# A nanobody against a Bacteroidota HPt domain

The surface covered by this nanobody was mostly helical, with aliphatic and aromatic side chains lying among acidic and polar ones. It belonged to an HPt domain-containing protein from unclassified Bacteroidota. All structures and binding effects described here were computed, and none was measured.

Target sequence: MNSNKYKYINLSYLNEVADGNKDLIIELIEIFKSQIPEFNDLFNSYFASSNWYQIGLVAHKAKSSVAVIGMSKLADDLKILETLSKNSEKIDTYQAYIDNFNESTKHAVSELDDYISKI

Starting nanobody: QVQLQESGGGLVQAGGSLRLSCAGSGRDFSDALYAWFRQAPGKEREFVSSIRMKDGTTVYRDSVKGRFTIARDNAANAVYLQMNSLKPEDTAVYYCAAVERFDLQFYWGQGTQVTVSS

In silico complex, binder last:
């Protein structure tokens, strides 16, 4: 039975690989948090310059990272963005995917901060 | 294929020193976190130390602080664990692990035995 109390994140994978070591989990979370502005900057820059294929490459990397944090819904959304943008399809939807990434990761950061405060 | 190659394990008397090495290949780990874990017979695997390859930020478990030093060699895509003032309690198989920054996946070495005799 899944006892996860967070809406956006699931840290069961991180706890398993880190063997419950709090300092290592905090380091991994800080690495994830540091990625978010970099992904957002890349998404915005490539969208503004119409570099659709590059958006797909960014989406691919972001998908792997959010999956490790257990953000399965966002990982699915990023998979779709990756496929669409590598094929230059449905370009009018890309901004919505990028906005969703921004919004979902803001919520995830709040949950990650709560988790860190309690360990 | 991602590979982490550990070396430097062996038998040493209490109070002695060993230096473990871990070299990574098969992927670009230049912005990775490298970590050492250890597992003694009949015990759970435990974290020992980690280092960020990009900025050198280190983490140590409390029981090894001041005795162990983790260091990086970015050109060799490798890390080293200098283990001083070794105690019988440090006896374990030591595993190297690496986490690439952008995929956050753990990659594991095969382990190297460290044995500290009384």
């Amino acid at each position: 039975m899944n006892s996860n109390k967070y809406k956006y994140i699931n840290l069961s994978y991180l706890n398993e690989v880190a063997d419950g070591n709090k300092d290592l989990i905090i380091e991994l979370i800080e690495i994830f948090k540091s990625q978010i502005p970099e992904f957002n900057d890349l998404f915005n820059s490539y969208f503004a310059s119409s570099n659709w294929y590059q958006i797909g490459l960014v989406a691919h990397k972001a998908k792997s990272s959010v999956a490790v944090i257990g953000m399965s819904k966002l990982a699915d959304d990023l998979k779709i963005l990756e496929t669409l943008s590598k094929n230059s399809e449905k370009i009018d939807t890309y901004q919505a995917y990028i906005d969703n990434f921004n919004e979902s990761t803001k919520h995830a950061v709040s949950e990650l901060d709560d988790y860190i405060s309690k360990i | 294929q991602v590979q982490l190659q550990e070396s430097g394990g062996g038998l040493v008397q209490a109070g002695g020193s060993l230096r473990l090495s871990c070299a990574g290949s098969g992927r670009d780990f230049s912005d990775a976190l490298y970590a050492w874990f250890r597992q003694a017979p009949g015990k759970e695997r435990e974290f020992v130390s980690s280092i960020r390859m990009k900025d050198g930020t280190t983490v140590y478990r409390d029981s090894v602080k001041g005795r162990f030093t983790i260091a990086r060699d970015n050109a060799a895509n490798a890390v080293y664990l200098q283990m001083n003032s070794l105690k019988p309690e440090d006896t374990a198989v030591y595993y190297c692990a690496a986490v690439e920054r952008f995929d956050l996946q753990f990659y594991w070495g095969q382990g190297t035995q460290v044995t500290v005799s009384s």

Numbering is sequential along each chain, without an antibody scheme. Every swap was made in the binder, and each candidate was built from and compared with the current lead, initially the starting nanobody.

## CDR1 and the hydrophobic stretch of CDR3

The first candidate combined L33M in CDR1 with V99L in CDR3. Leu33 had rested against target Glu27 and Ile31, and Val99 against target Leu28. The pair ranked about level with the lead and was not kept. Met33 reached target Glu27 and Leu28, while Leu99 only grazed Leu28 and Ile31, so hydrophobic contact seemed to have been redistributed without gain.

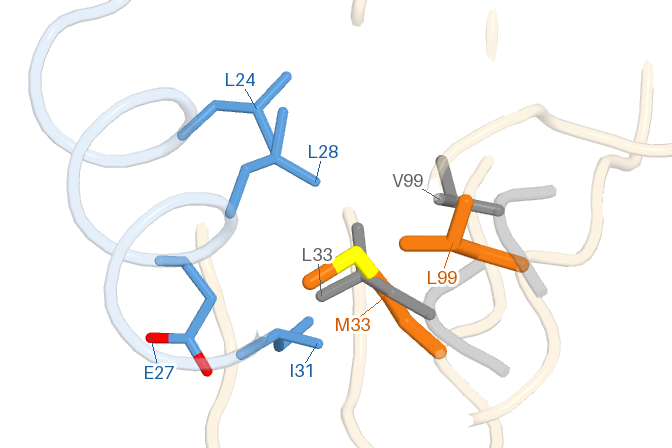
L33M and V99L near target Leu24, Glu27, Leu28 and Ile31, with old side chains gray, new ones orange and target residues blue. Each close-up shows one of several predicted models, with close polar atoms joined by dashes; the text goes by what most predictions agree on, which may be fewer bonds.

L33P came next, together with L104R, which replaced a CDR3 leucine nestled against target Phe32, Ser65 and Val68. This candidate ranked far worse, and its placement on the target was uncertain. Proline could have distorted CDR1, or arginine could have forced a charge into a largely nonpolar site.

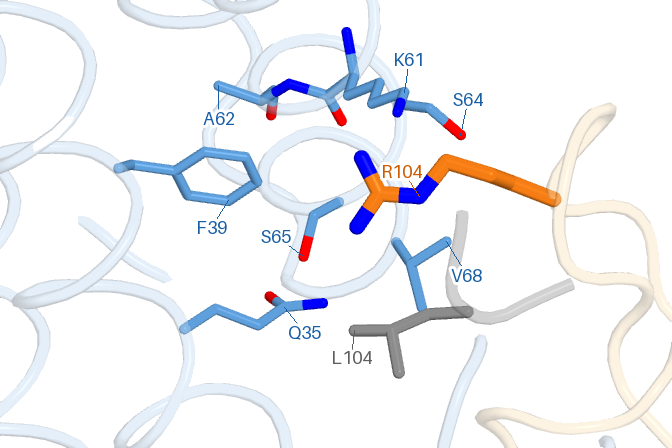
L104R laid onto the earlier design's pose, near target Phe39, Lys61, Ser65 and Val68.

L33W alone put a bulky indole where leucine had met target Glu27 and Ile31. It ranked worse, with no reliable binding mode. The ring was perhaps too large for a space that had accepted leucine and methionine.

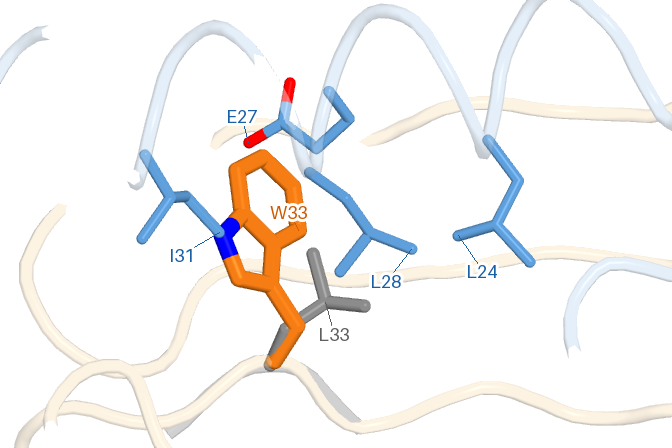
L33W laid onto the earlier design's pose, beside target Leu24, Glu27, Leu28 and Ile31.

F106Y added a hydroxyl to the CDR3 ring that lay against target Val17 and Leu28. The result ranked far worse and could not be docked with confidence. A hydroxyl buried without a hydrogen-bond partner is costly, which may have been the problem here.

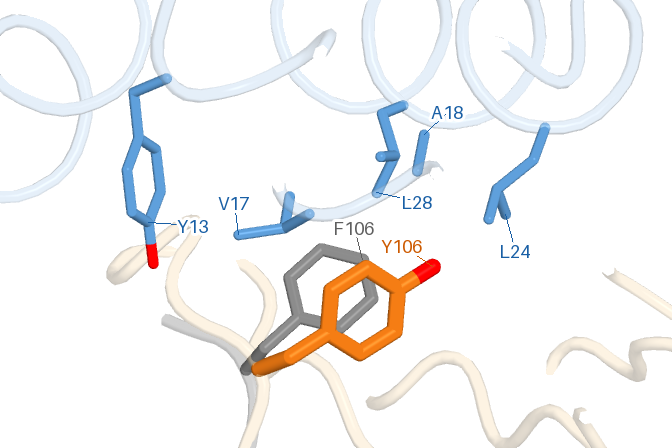
F106Y laid onto the earlier design's pose, among target Tyr13, Val17, Ala18, Leu24 and Leu28.

D103N and L104G changed neighbors in CDR3. Asp103 had only brushed target Ser64, Ser65 and Val68, whereas Leu104 had sat firmly against Phe32, Ser65 and Val68. The candidate ranked worse, and no dependable pose emerged. Losing the leucine side chain was a plausible cause, though neither swap was tested alone.

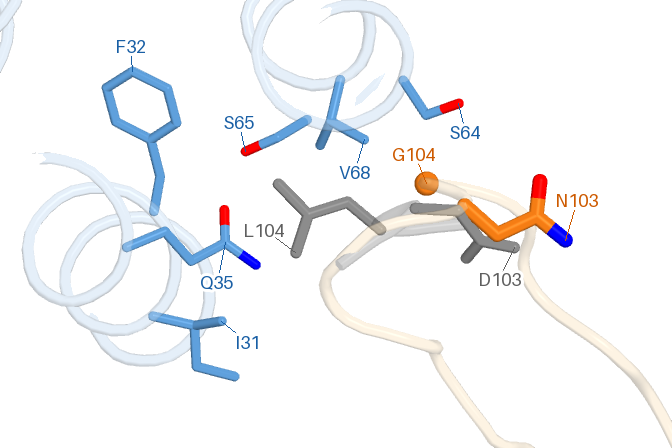
L104G and D103N with target Phe32, Ser64, Ser65 and Val68.

V59H altered a CDR2 contact with target Asp23, while F106I removed the aromatic ring from target Val17 and Leu28. Together they ranked worse and left the complex poorly defined. Isoleucine may have underfilled the ring's space, but the histidine could also have contributed.

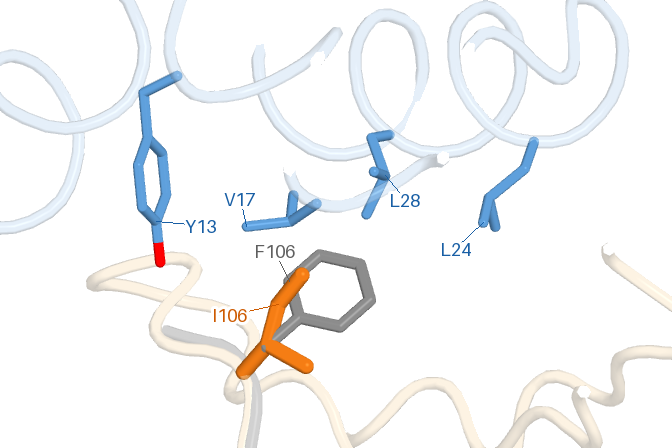
F106I laid onto the earlier design's pose, near target Tyr13, Val17, Leu24 and Leu28.

## The polar rim at target Ser34, Gln35 and Glu38

R101N shortened and neutralized a CDR3 arginine that had hydrogen-bonded to target Ser34, formed a salt bridge with Glu38 and bonded through its backbone to Gln35. The ranking was essentially unchanged, and the lead stayed. Asn101 retained only the backbone bond, while binder Leu33 picked up target Leu24. The arginine's side-chain contacts apparently added little, perhaps because water competes well for such groups.

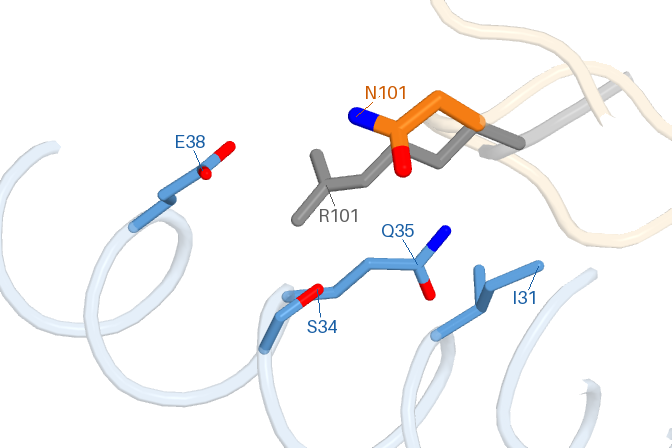
R101N beside target Ile31, Ser34, Gln35 and Glu38.

## The patch around target Leu28 and Phe39

L33W, at the contact with target Glu27 and Ile31, was then paired with Q105L, at a CDR3 glutamine that had skimmed target Tyr13 and Val68. This combination ranked far worse, without a trustworthy pose. The drop exceeded that of L33W alone, suggesting that Leu105 added a penalty in this setting.

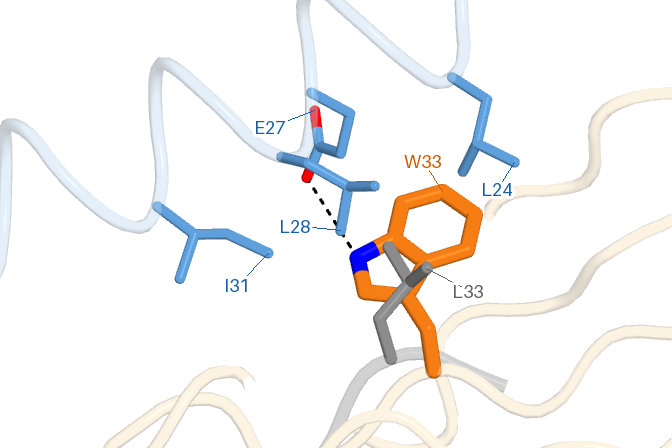
L33W with target Leu24, Glu27, Leu28 and Ile31.

F106W enlarged the ring facing target Val17 and Leu28. It ranked worse, and its contacts could not be assigned reliably. Taken with the tyrosine and isoleucine candidates, this suggested a site closely matched to a plain phenyl ring.

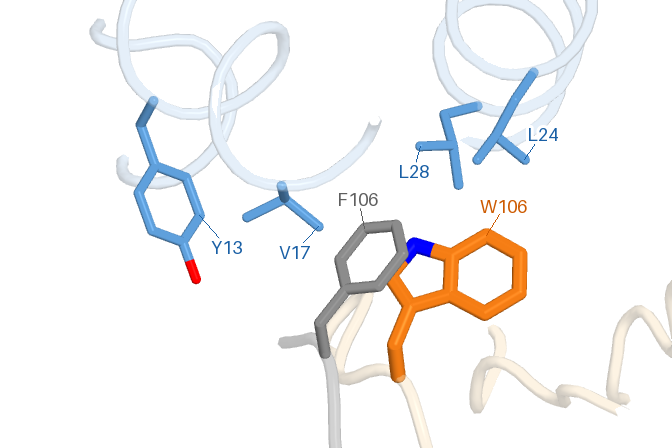
F106W near target Tyr13, Val17, Leu24 and Leu28.

L33I moved the branch point of the side chain touching target Glu27 and Ile31. Even this small change ranked worse and left the docking uncertain. Leucine and methionine are unbranched next to the backbone, so shape probably mattered as well as hydrophobicity.

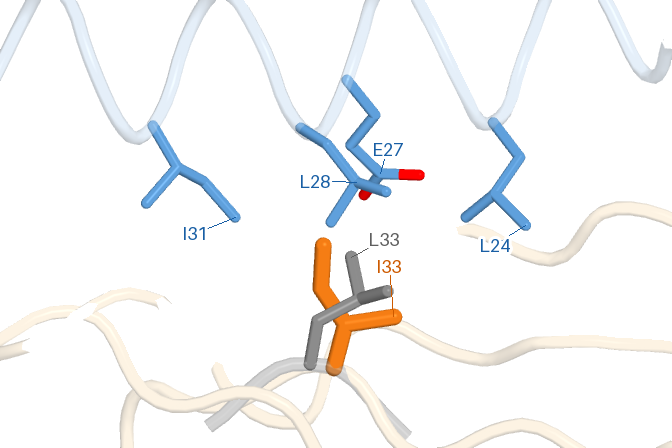
L33I next to target Leu24, Glu27, Leu28 and Ile31.

F102Y and F106Y added hydroxyls to the CDR3 rings that contacted target Phe39 and target Val17 and Leu28, respectively. The candidate ranked worse and had no well-defined pose. Its decline was milder than that of F106Y alone, a difference left unexplained.

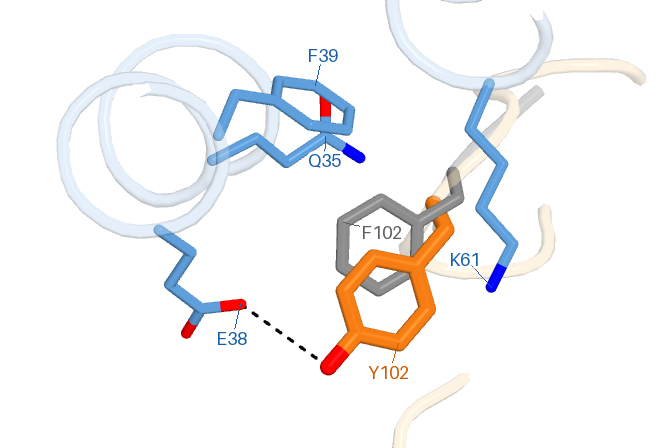
F102Y beside target Gln35, Glu38, Phe39 and Lys61.

Another candidate joined F102Y, facing target Phe39, with L104V, which shortened the side chain against target Phe32, Ser65 and Val68. It ranked worse, again without a secure placement. Valine may have left a gap, although the tyrosine's share could not be separated.

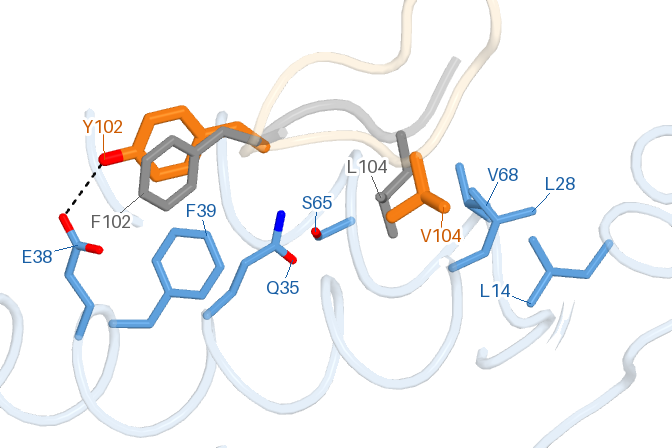
L104V and F102Y near target Leu28, Glu38, Phe39, Ser65 and Val68.

## CDR3 along target Lys61, Ser64 and Ser65

D103S replaced the aspartate that had lightly touched target Ser64, Ser65 and Val68. It ranked better and became the current lead. Ser103 lay against target Lys61, made a backbone hydrogen bond to Ser64 and paired backbone to backbone with Ser65. Binder Phe102 also reached target Leu42, though binder Arg27 came near the like-charged Lys61. A small, neutral residue probably let the loop settle closer to the helix.

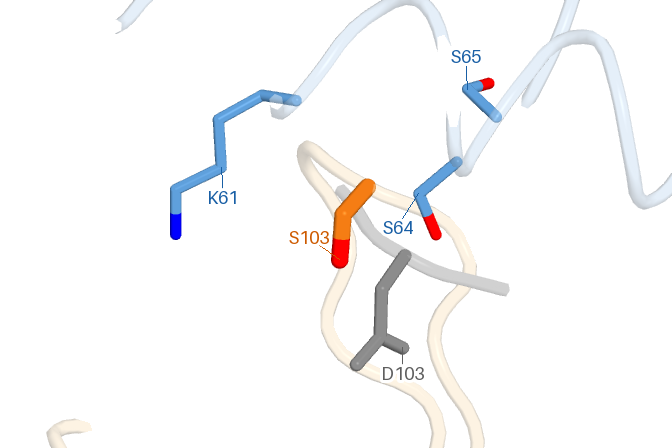
D103S with target Lys61, Ser64 and Ser65.

On that lead, F102L and Q105N shrank two CDR3 side chains. Phe102 had been contacting target Glu38, Phe39, Leu42 and Lys61, and Gln105 had just reached Ser64. The pair ranked better, and both swaps were carried forward. Leu102 gave up Leu42, kept the other contacts and gained a backbone bond to target Gln35, while Asn105 hydrogen-bonded to Ser64. The new bonds may have outweighed the loss of contacts between binder Arg101 and target Ser34, and binder Ser103 and target Lys61. Neither swap could be credited separately.

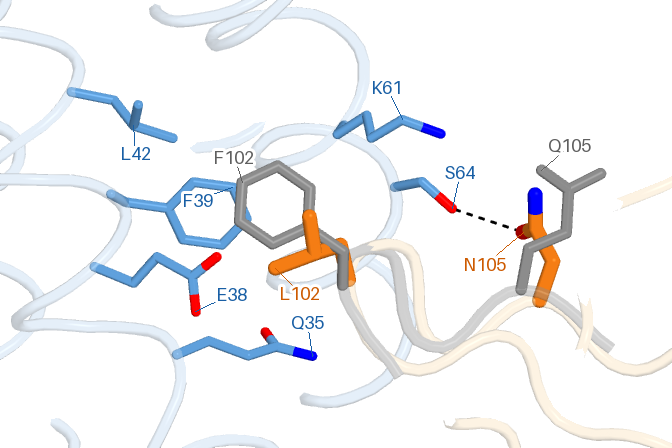
F102L and Q105N among target Gln35, Glu38, Phe39, Leu42, Lys61 and Ser64.

## The acidic side: target Glu38 and Glu27

R101D reversed the charge of the residue that held a salt bridge to target Glu38 and a backbone bond to Gln35. It ranked far worse. Asp101 still bonded to Gln35 but placed its carboxylate near Glu38. Binder Lys54 gained a salt bridge to Glu38, while binder Arg52 lost one to target Glu27. Since neutral asparagine had been tolerated in the starting design, repulsion was a likelier cause than the missing positive charge.

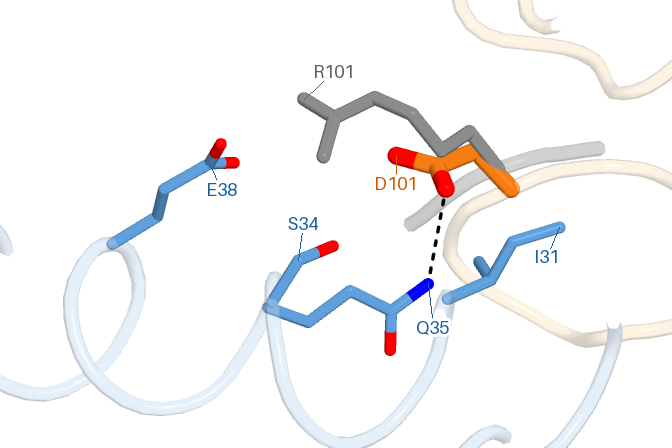
R101D near target Ile31, Ser34, Gln35 and Glu38.

R101K kept the positive charge opposite target Glu38, and L102Y replaced the leucine against target Gln35, Glu38, Phe39 and Lys61. This candidate ranked far worse. Lys101 preserved both the salt bridge and the backbone bond, but Tyr102 touched only Phe39 and Lys61, and binder Glu100 lost a salt bridge to Lys61. That pattern pointed toward the tyrosine without proving it responsible.

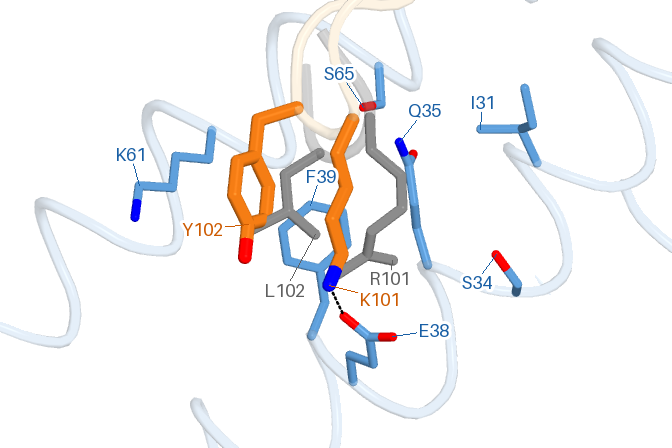
L102Y and R101K with target Gln35, Glu38, Phe39 and Lys61.

D31I changed a CDR1 aspartate with no consistent target contact, and T57R a CDR2 threonine that had barely reached target Glu27. The candidate ranked far better and took over as lead with both swaps. Arg57 lay along Glu27 and formed a salt bridge with it, while the binder's new Ile31 still made no stable contact. Binder Ala32 and Arg52 gained contact with the target's Ile31, and binder Leu33 shifted from target Glu27 and Leu28 to Leu24. The salt bridge was the most direct explanation, but removing the aspartate may also have helped against this acidic surface.

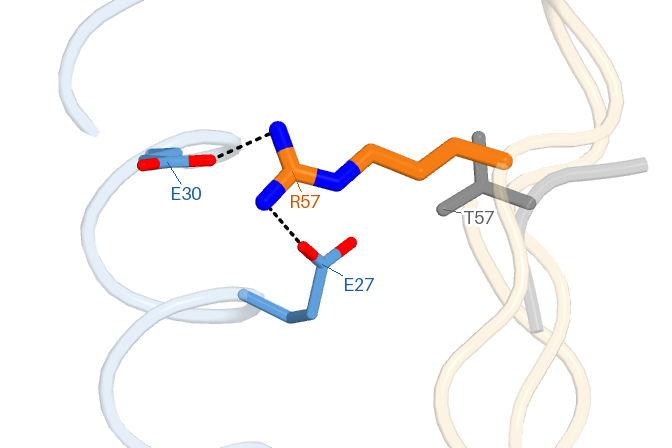
T57R beside target Glu27 and Glu30.

## The CDR3 leucines at target Phe39 and Phe32

L102Q and L104V were made together. Leu102 had contacted target Gln35, Glu38, Phe39 and Lys61, with backbone bonds to Gln35 and Ser65, and Leu104 had rested on target Phe32, Ser65 and Val68. The candidate ranked far worse and was dropped. Gln102 kept only Lys61 and the Ser65 bond, Val104 traded Ser65 for Leu28, and binder Ser103 lost its backbone pairing with Ser65. A polar residue and a shorter one together probably unseated the loop.

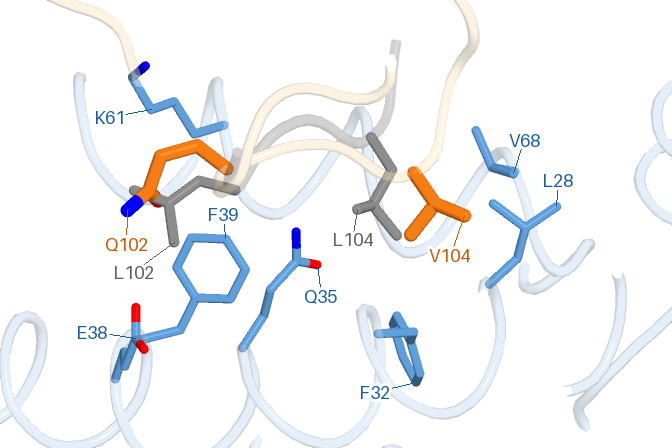
L102Q and L104V among target Leu28, Phe32, Gln35, Phe39, Lys61 and Val68.

## The complex as a whole

The best design carried D31I, T57R, F102L, D103S and Q105N. It ranked far better than the starting nanobody, and its interface was predicted with confidence.

Final sequence: QVQLQESGGGLVQAGGSLRLSCAGSGRDFSIALYAWFRQAPGKEREFVSSIRMKDGRTVYRDSVKGRFTIARDNAANAVYLQMNSLKPEDTAVYYCAAVERLSLNFYWGQGTQVTVSS

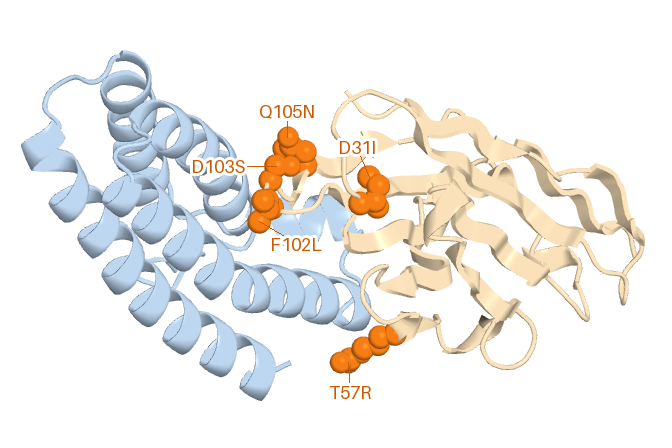
The final complex, with the target pale blue, the binder pale orange and side chains that differ from the start as orange spheres.

The predictions favor a closely fitted hydrophobic center: binder Phe106 against target Val17 and Leu28, Leu104 against Phe32 and Val68, Leu102 against Phe39, and Leu33 against Leu24 and Ile31. Binder Val99 on target Leu28, Phe47 on Asn21 and Leu24, and Val59 on Asp23 and Glu27 extend that footprint. Around it, they favor a small neutral serine at binder 103 for backbone bonding to target Ser64 and Ser65. They also support Asn105 toward Ser64 and Arg57 toward Glu27, although each arrived with a partner swap.

They disfavor an acid at binder 101 opposite target Glu38, tyrosine or tryptophan at 106, and tryptophan or isoleucine at 33. On the weaker evidence of paired swaps, they also argue against shortening or charging Leu104 and against tyrosine or glutamine at 102.